How can a small protein settle onto a surface that mixes oily side chains, charged groups and polar backbone? Covering the oily parts pays, but every polar group stripped of water needs a new partner. That is the problem our target, an SCP domain-containing protein from Cyanophyceae, poses for a 67-residue minibinder. All structures and outcomes here come from computation, not experiment.

Target: MEKQLLNLMILLTSLLAFNQPLMSQSNFKEAILKTHNKYRQEVNLSPLTWSNTLAEDAQKWADHLASLGGDQLKHDPNPNGQGENIWFGTSNQFTYAEMVDGWGQEKQYFVPGRFNLETVSSTGNWSDVGHYTQIVWKNTKKVGCATSTAGGNDILVCRYHPQGNIIGQPVY

Starting binder: ETEEERRLRELRREANRIIDELLSRKFRREFRERGRPSEGLGMASVRFQSMNIETVLRIIAFLKANL

Here is the predicted structure of the unmutated complex.
């Protein structure tokens, strides 16, 4: 192989590697938003729109969870009037759409009506539907999400405004 | 703000802290039982905004019984 061809290949691979984060970010926002709005369309709700401010807040919390080693999930104690969905799983095993579908599949347990801790889920446990009910919360208008990585695991945080999952209020 | 409004706000904060603890315990239990997060695990925030102190106290008692 000619030295000039090898040098050109090294240059091209360096340029492609340099651009990867930007392309990944574009696919991320579109996948997250499209998949959320798939579930909202199923129940005749207005689509969510993306908020960079919510995404920035999501990034801060995702990075905080990663700094704990990635195996200690907890909600932000200062939610700033935002709802929060968290996803945790093995890196490079899931697309962003699959992560959101992991939340959306909870619709199979959802009992339409008010967010009542005992009756919102056919399983008797509100935590079995709580991601889905936030996704299809009628009064929520905006979403913003971010990821962080620790110990071979990805953390996805999504923030919602106005917050959903308010006990006693209708989901949609 | 009245004394009743302040007490209601404090009780709502307590209810929400208990909810967050229950969700964290659920995650830790599931993580231990599976030995690793090879599937997506998640936590969804839940908020309590009742306007009535008696109702908030009943919900707090329900939540504590599930700890």
């Amino acid at each position: 192989m000619e030295k000039q061809l090898l040098n050109l290949m090294i240059l091209l691979t360096s340029l492609l590697a340099f651009n990867q984060p930007l392309m990944s970010q574009s696919n991320f926002k579109e996948a997250i938003l499209k998949t959320h709005n798939k579930y909202r369309q199923e129940v005749n709700l207005s689509p969510l729109t993306w908020s960079n401010t919510l995404a920035e807040d999501a990034q801060k919390w995702a990075d905080h969870l990663a700094s704990l080693g990635g195996d200690q999930l907890k909600h932000d104690p200062n939610p700033n009037g935002q709802g929060e969905n968290i996803w945790f799983g093995t890196s490079n095993q899931f697309t962003y759409a699959e992560m959101v579908d992991g939340w959306g599949q909870e619709k199979q347990y959802f009992v339409p009506g008010r967010f009542n801790l005992e009756t919102v889920s056919s399983t008797g446990n509100w935590s079995d539907v709580g991601h889905y009910t936030q996704i299809v919360w009628k009064n929520t208008k905006k979403v913003g999400c971010a990821t962080s990585t620790a110990g071979g695991n990805d953390i996805l945080v999504c923030r919602y405004h106005p917050q959903g999952n308010i006990i006693g209020q209708p989901v949609y | 703000e009245t004394e009743e409004e302040r007490r209601l706000r404090e009780l709502r904060r307590e209810a929400n802290r208990i909810i967050d603890e229950l969700l964290s315990r659920k995650f830790r239990r599931e993580f231990r039982e599976r030995g690793r997060p090879s599937e997506g695990l998640g936590m969804a925030s839940v908020r309590f905004q009742s306007m009535n102190i008696e109702t908030v106290l009943r919900i707090i008692a329900f939540l504590k019984a599930n700890l």

Each mutant is made from, and compared with, the template, meaning the best design so far. Residues cited with numbers above 67 are the target's; the rest are the binder's.

Problem: If D20H and L63E are made together, is the binder stronger or weaker?

Solution: Weaker, by prediction. The first helix loses an acid and the second gains one. Neither this mutant nor the starting design can be placed reliably on the target, so contacts cannot explain the result.

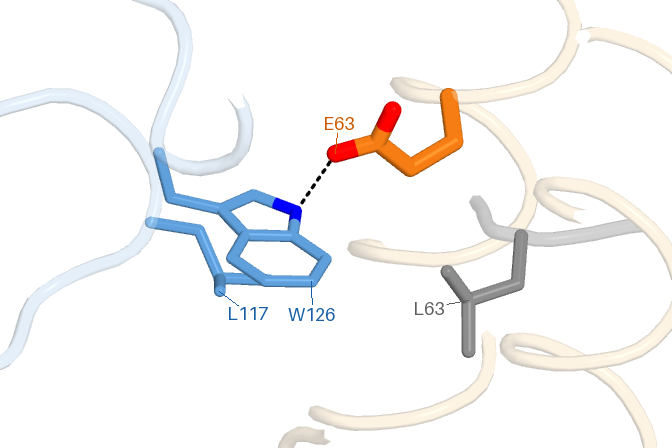
L63E near target L117 and W126, with the old binder laid onto the new pose, the old side chain gray, the new one orange and target residues blue. Only one of the repeated predictions is pictured each time, with dashes for its possible hydrogen bonds; the text follows the consensus of the predictions, so the two can differ.

Problem: Does the S24E mutant gain, lose or keep affinity?

Solution: It gains a great deal of predicted affinity and becomes the template. With serine, the binder has no dependable placement; with glutamate, it settles, and this first-helix side chain lies against target K74. Opposite charges plausibly help, although no salt bridge is modelled.

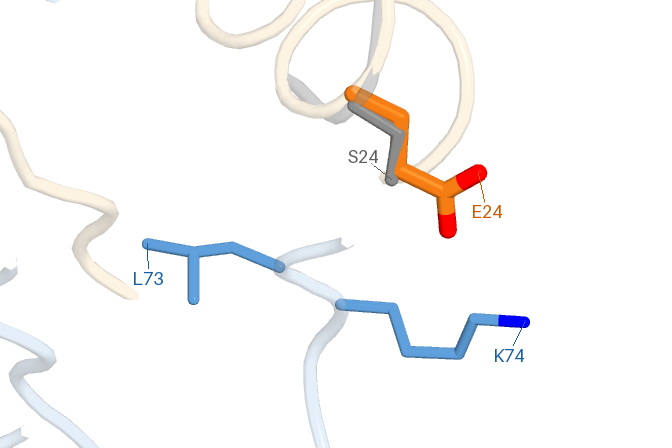
S24E beside target L73 and K74.

Problem: Would we welcome or regret F27L?

Solution: Regret it, as predicted binding is far worse. From the first helix, phenylalanine touches target D71, L73 and F88, whereas leucine reaches only L73. The broad ring apparently spans a patch that the smaller side chain cannot.

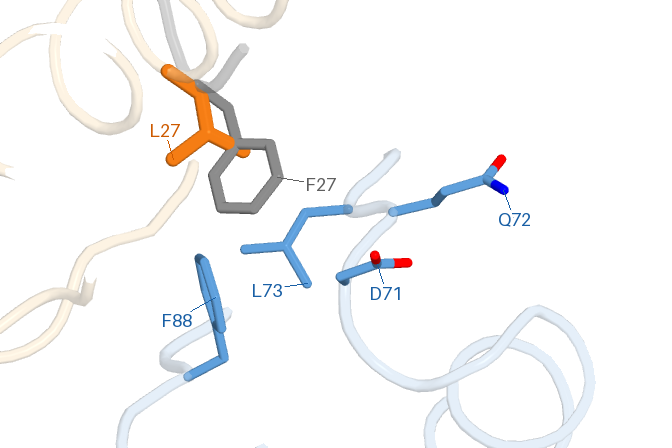
F27L among target D71, Q72, L73 and F88.

Problem: What is your verdict on L63F: tighter, looser or the same?

Solution: Far looser, in the model. Both side chains meet target L117 and W126 from the second helix. Elsewhere, binder I59 gains target I167, but L22 leaves W126, F27 leaves D71, and K26 loses its hydrogen bond to the S127 backbone. The extra bulk may nudge the first helix out of place.

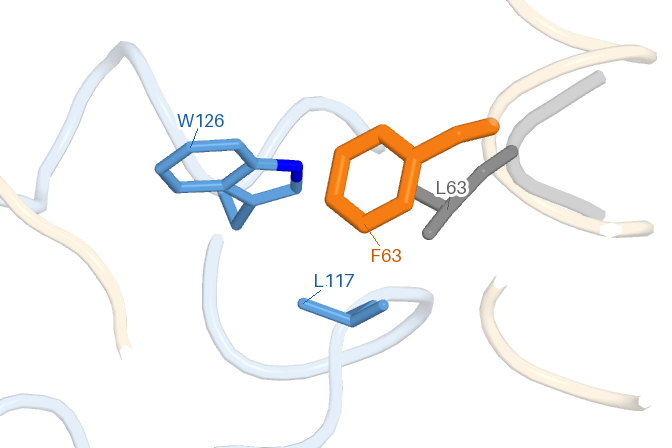
L63F with target L117 and W126.

Problem: Following A44N, how does the binder compare with the template?

Solution: It is predicted to bind worse. This strand position keeps its backbone hydrogen bonds to target H75 and H131 and its packing against G130 and H131, while asparagine adds a bond to the S127 backbone. Yet binder L41 and S45 lose their packing against F88 and H75, respectively, which may outweigh the new bond.

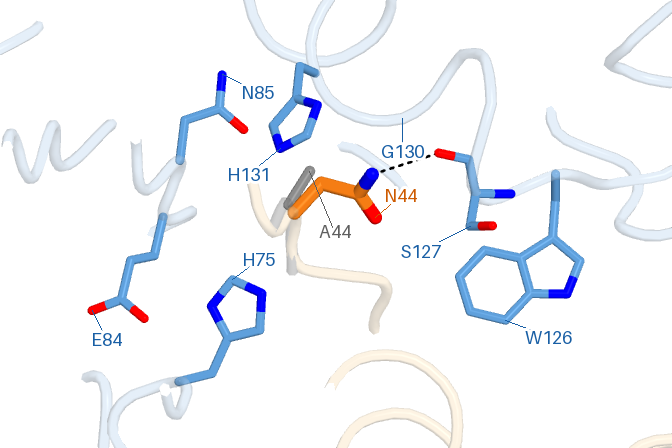
A44N near target H75, S127, G130 and H131.

Problem: Should F27D with F62S worry us or encourage us?

Solution: Worry us: binding is predicted to worsen sharply. The F27 ring covers target D71, L73 and F88, and the F62 ring, on the second helix, covers L117 and E118. With small polar replacements, the binder's position becomes uncertain. Lost nonpolar surface is a likely cause, but we cannot divide the blame.

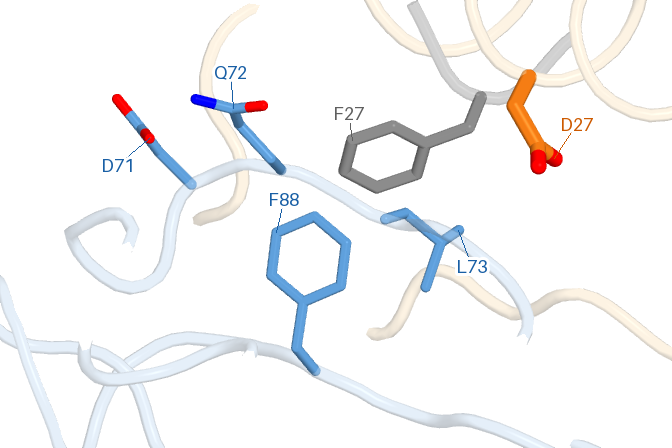
F27D with target D71, Q72, L73 and F88.

Problem: If we make K26R, would you call the result stronger or weaker?

Solution: Neither; computed binding is comparable, so the template stays. On the first helix, arginine keeps lysine's salt bridge to target D128 and hydrogen bond to S127, trading a bond to the S127 backbone for packing. Either positive side chain seems to serve.

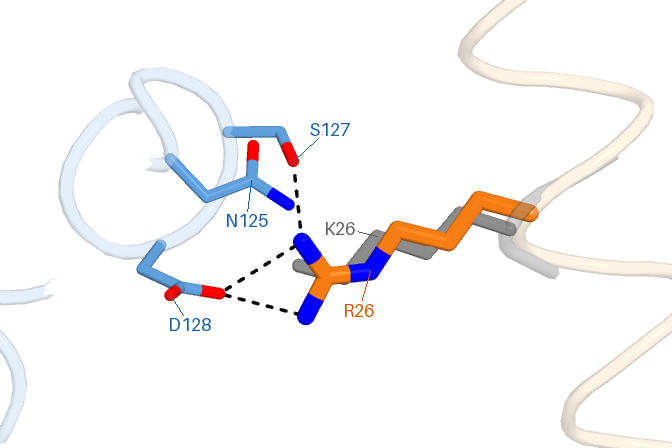
K26R beside target S127 and D128.

Problem: Does E24L change affinity for the target?

Solution: Yes, much predicted affinity is lost. Glutamate rests against target K74, but with leucine no convincing complex emerges. Since serine also leaves the placement uncertain, the negative charge probably matters.

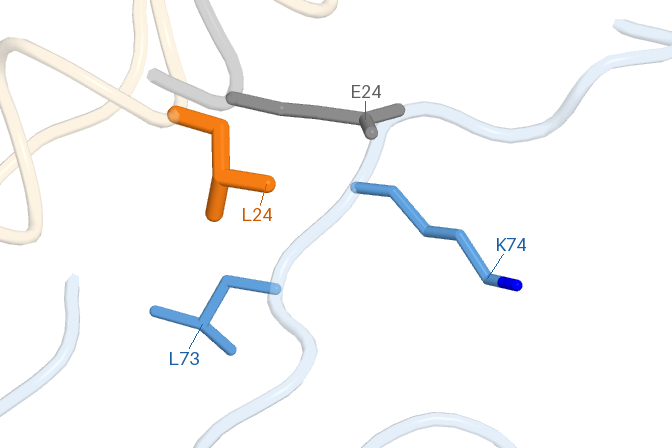
E24L near target L73 and K74.

Problem: Would we be glad or sorry to have ordered D20K?

Solution: Probably sorry, as modelled binding falls steeply. D20, on the first helix, only grazes target H75, yet the lysine mutant cannot be reliably placed. So faint a contact explains little, though reversing a charge may have longer-range effects.

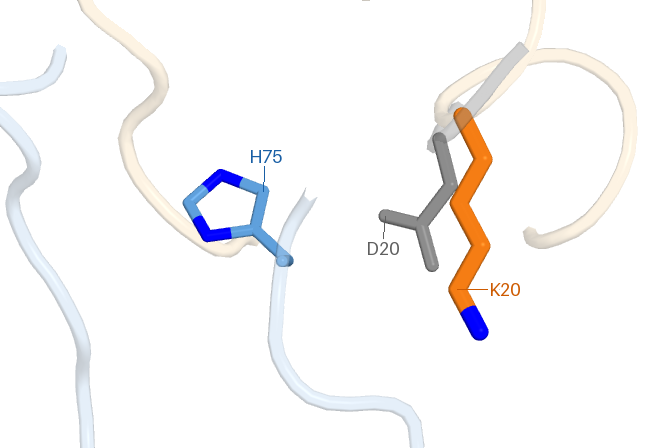
D20K with target H75.

Problem: Tighter, looser or the same with L41M?

Solution: About the same, by prediction, and leucine stays. Both residues lie against target F88 and pair with it backbone to backbone, a strand interaction that needs no particular side chain.

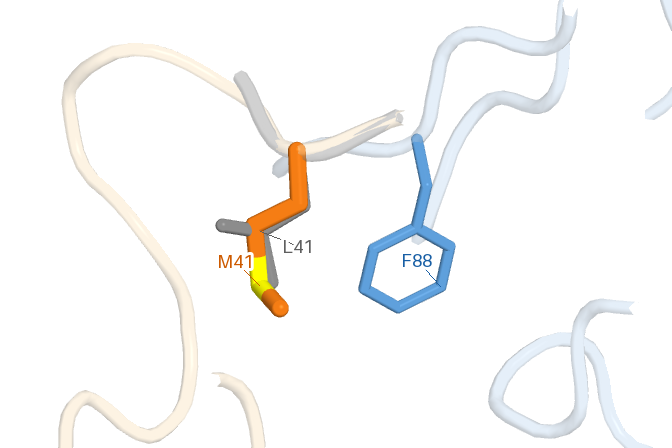
L41M beside target F88.

Problem: After M43I, how does binding compare with the template's?

Solution: It is computed to be better, making this the new template. Isoleucine keeps the strand's backbone bonds to target I86 and H131 and its packing against L73, K74 and H75, and adds packing against I86. That contact, or the liking of β-branched residues for strands, may outweigh two apparent costs: binder K26 loses a hydrogen bond to S127, and binder E30 approaches the like-charged D128.

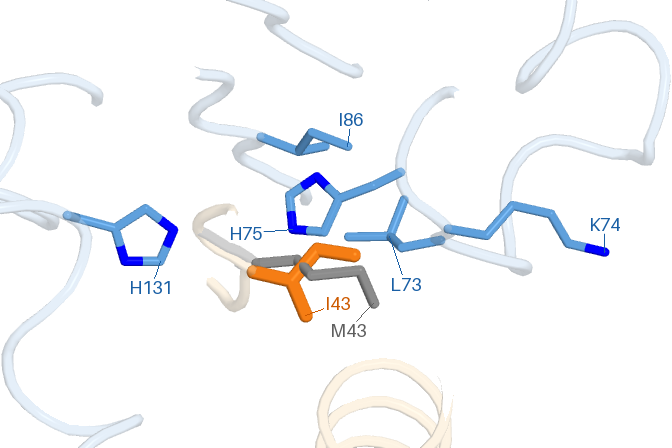
M43I among target L73, K74, H75, I86 and H131.

Problem: Is I43M with F48V cause for concern or for hope?

Solution: Hope: predicted binding improves, and both mutations enter the template. Restoring methionine gives up the packing against target I86, while in the loop, valine only brushes the I167 that phenylalanine leans on. Meanwhile binder I59 gains target I167, L63 gains L117, K26 regains its S127 bond, and E30 no longer crowds D128, although L22 leaves W126 and F27 leaves Q72.

This mutant differs from the earlier S24E template only by F48V, so that mutation accounts for the gain over that design. Perhaps the smaller residue lets the second helix settle closer.

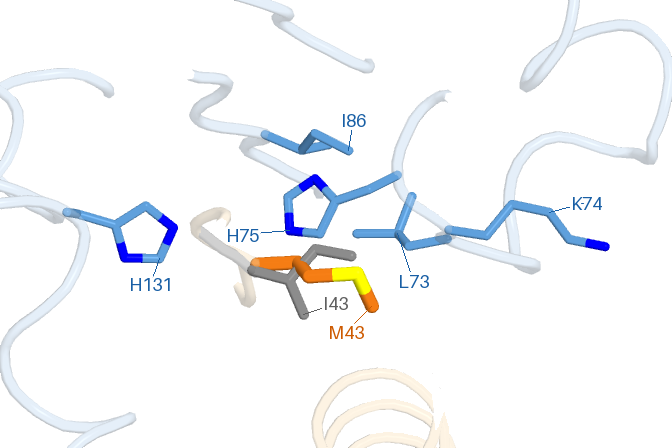
I43M with target L73, K74, H75, I86 and H131.

Problem: Would R47Y make a stronger or weaker binder?

Solution: Neither, the model says, so arginine stays. Both loop residues pair their backbone with target N165 and I167. Tyrosine adds packing against P79 and Q163 and a hydrogen bond to the Q82 backbone, with no evident reward.

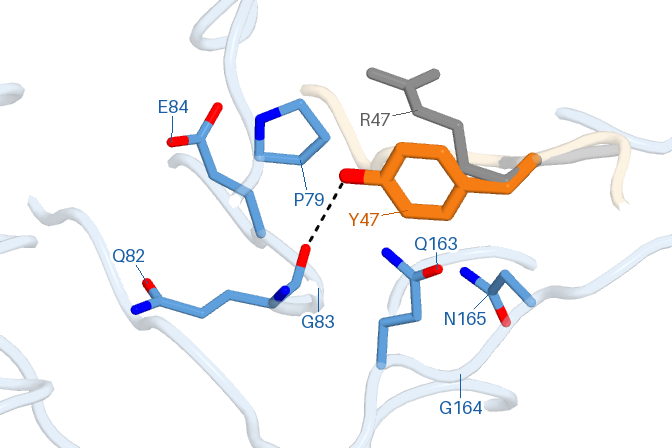
R47Y near target P79, Q82, Q163 and N165.

Problem: Does the F31Y mutant lose, keep or gain affinity?

Solution: Predicted affinity is preserved, and the template stands. Either ring reaches from the first helix to target D71 and F88, so the added hydroxyl seems merely tolerated.

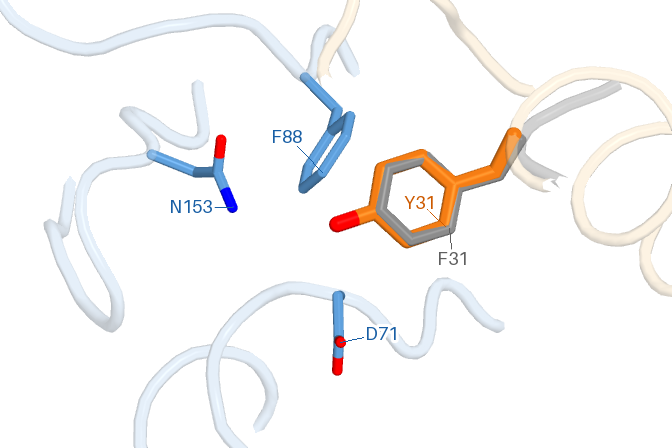
F31Y beside target D71, F88 and N153.

Problem: Is F62R an order we would welcome or regret?

Solution: Neither; expected binding is about unchanged, and phenylalanine stays. Arginine still lies against target L117 and replaces packing against E118 with a salt bridge, apparently an even trade.

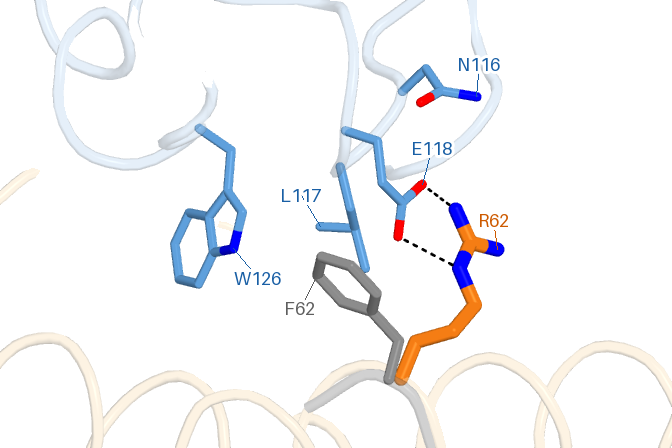
F62R with target L117 and E118.

Problem: What is your verdict on T55E with N66Q?

Solution: About the same predicted binding, so neither is kept. On the second helix, position 55 makes no lasting target contact either way. At 66, the longer glutamine forms a hydrogen bond to target W126 that asparagine lacks, but the pair shows no net benefit.

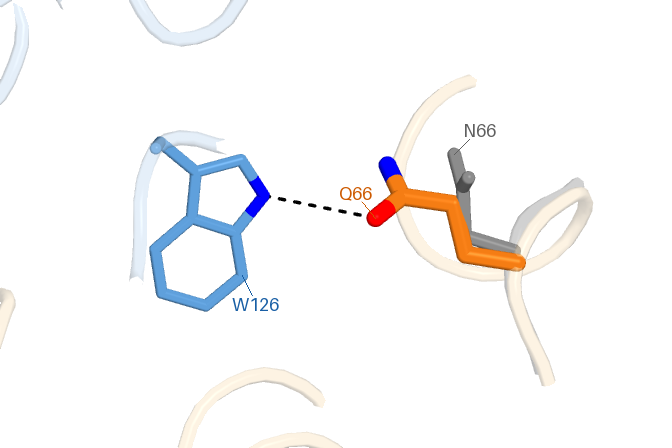
N66Q near target W126.

Problem: Following R47I, where does the binder stand against the template?

Solution: It is predicted to bind comparably, and arginine remains. Isoleucine adds packing against target Q163 and I166 while keeping the backbone bonds to N165 and I167. Arginine, tyrosine and isoleucine fare alike, suggesting that the backbone does the work here.

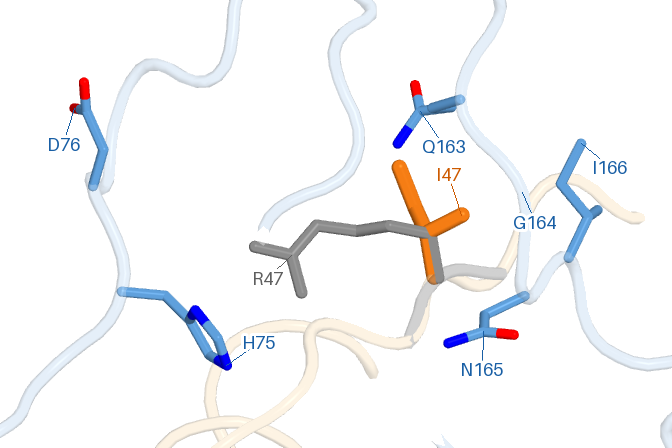
R47I among target Q163, N165 and I166.

The best design overall differs from the start by S24E and F48V and is predicted to bind far better, with a confidently modelled interface.

Its sequence: ETEEERRLRELRREANRIIDELLERKFRREFRERGRPSEGLGMASVRVQSMNIETVLRIIAFLKANL

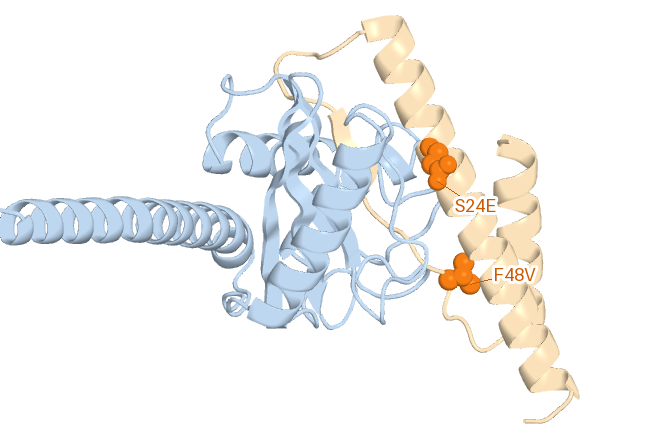
The whole final complex, with the target pale blue, the binder pale orange and side chains that differ from the start as orange spheres.

What, then, does this target want? The predictions favor a binder whose residues 41 to 47 offer backbone hydrogen bonds to target F88, I86, E84, N165 and I167. Side chains have some freedom at 41 and 47, while alanine beats asparagine at 44. Isoleucine beats methionine at 43 alongside F48, but is untested with the preferred, smaller V48.

Around that stretch, they favor glutamate at binder position 24 against target K74, phenylalanine at 27 across D71, L73 and F88, and leucine at 63 against L117. Lysine or arginine suits 26, opposite target D128; phenylalanine or tyrosine suits 31; and phenylalanine or arginine suits 62. Binder I19, L23 and V46 cover target W126, though no mutant tests them. The predictions argue against removing the acid at 24, placing lysine at 20, shrinking the ring at 27 or putting one at 63.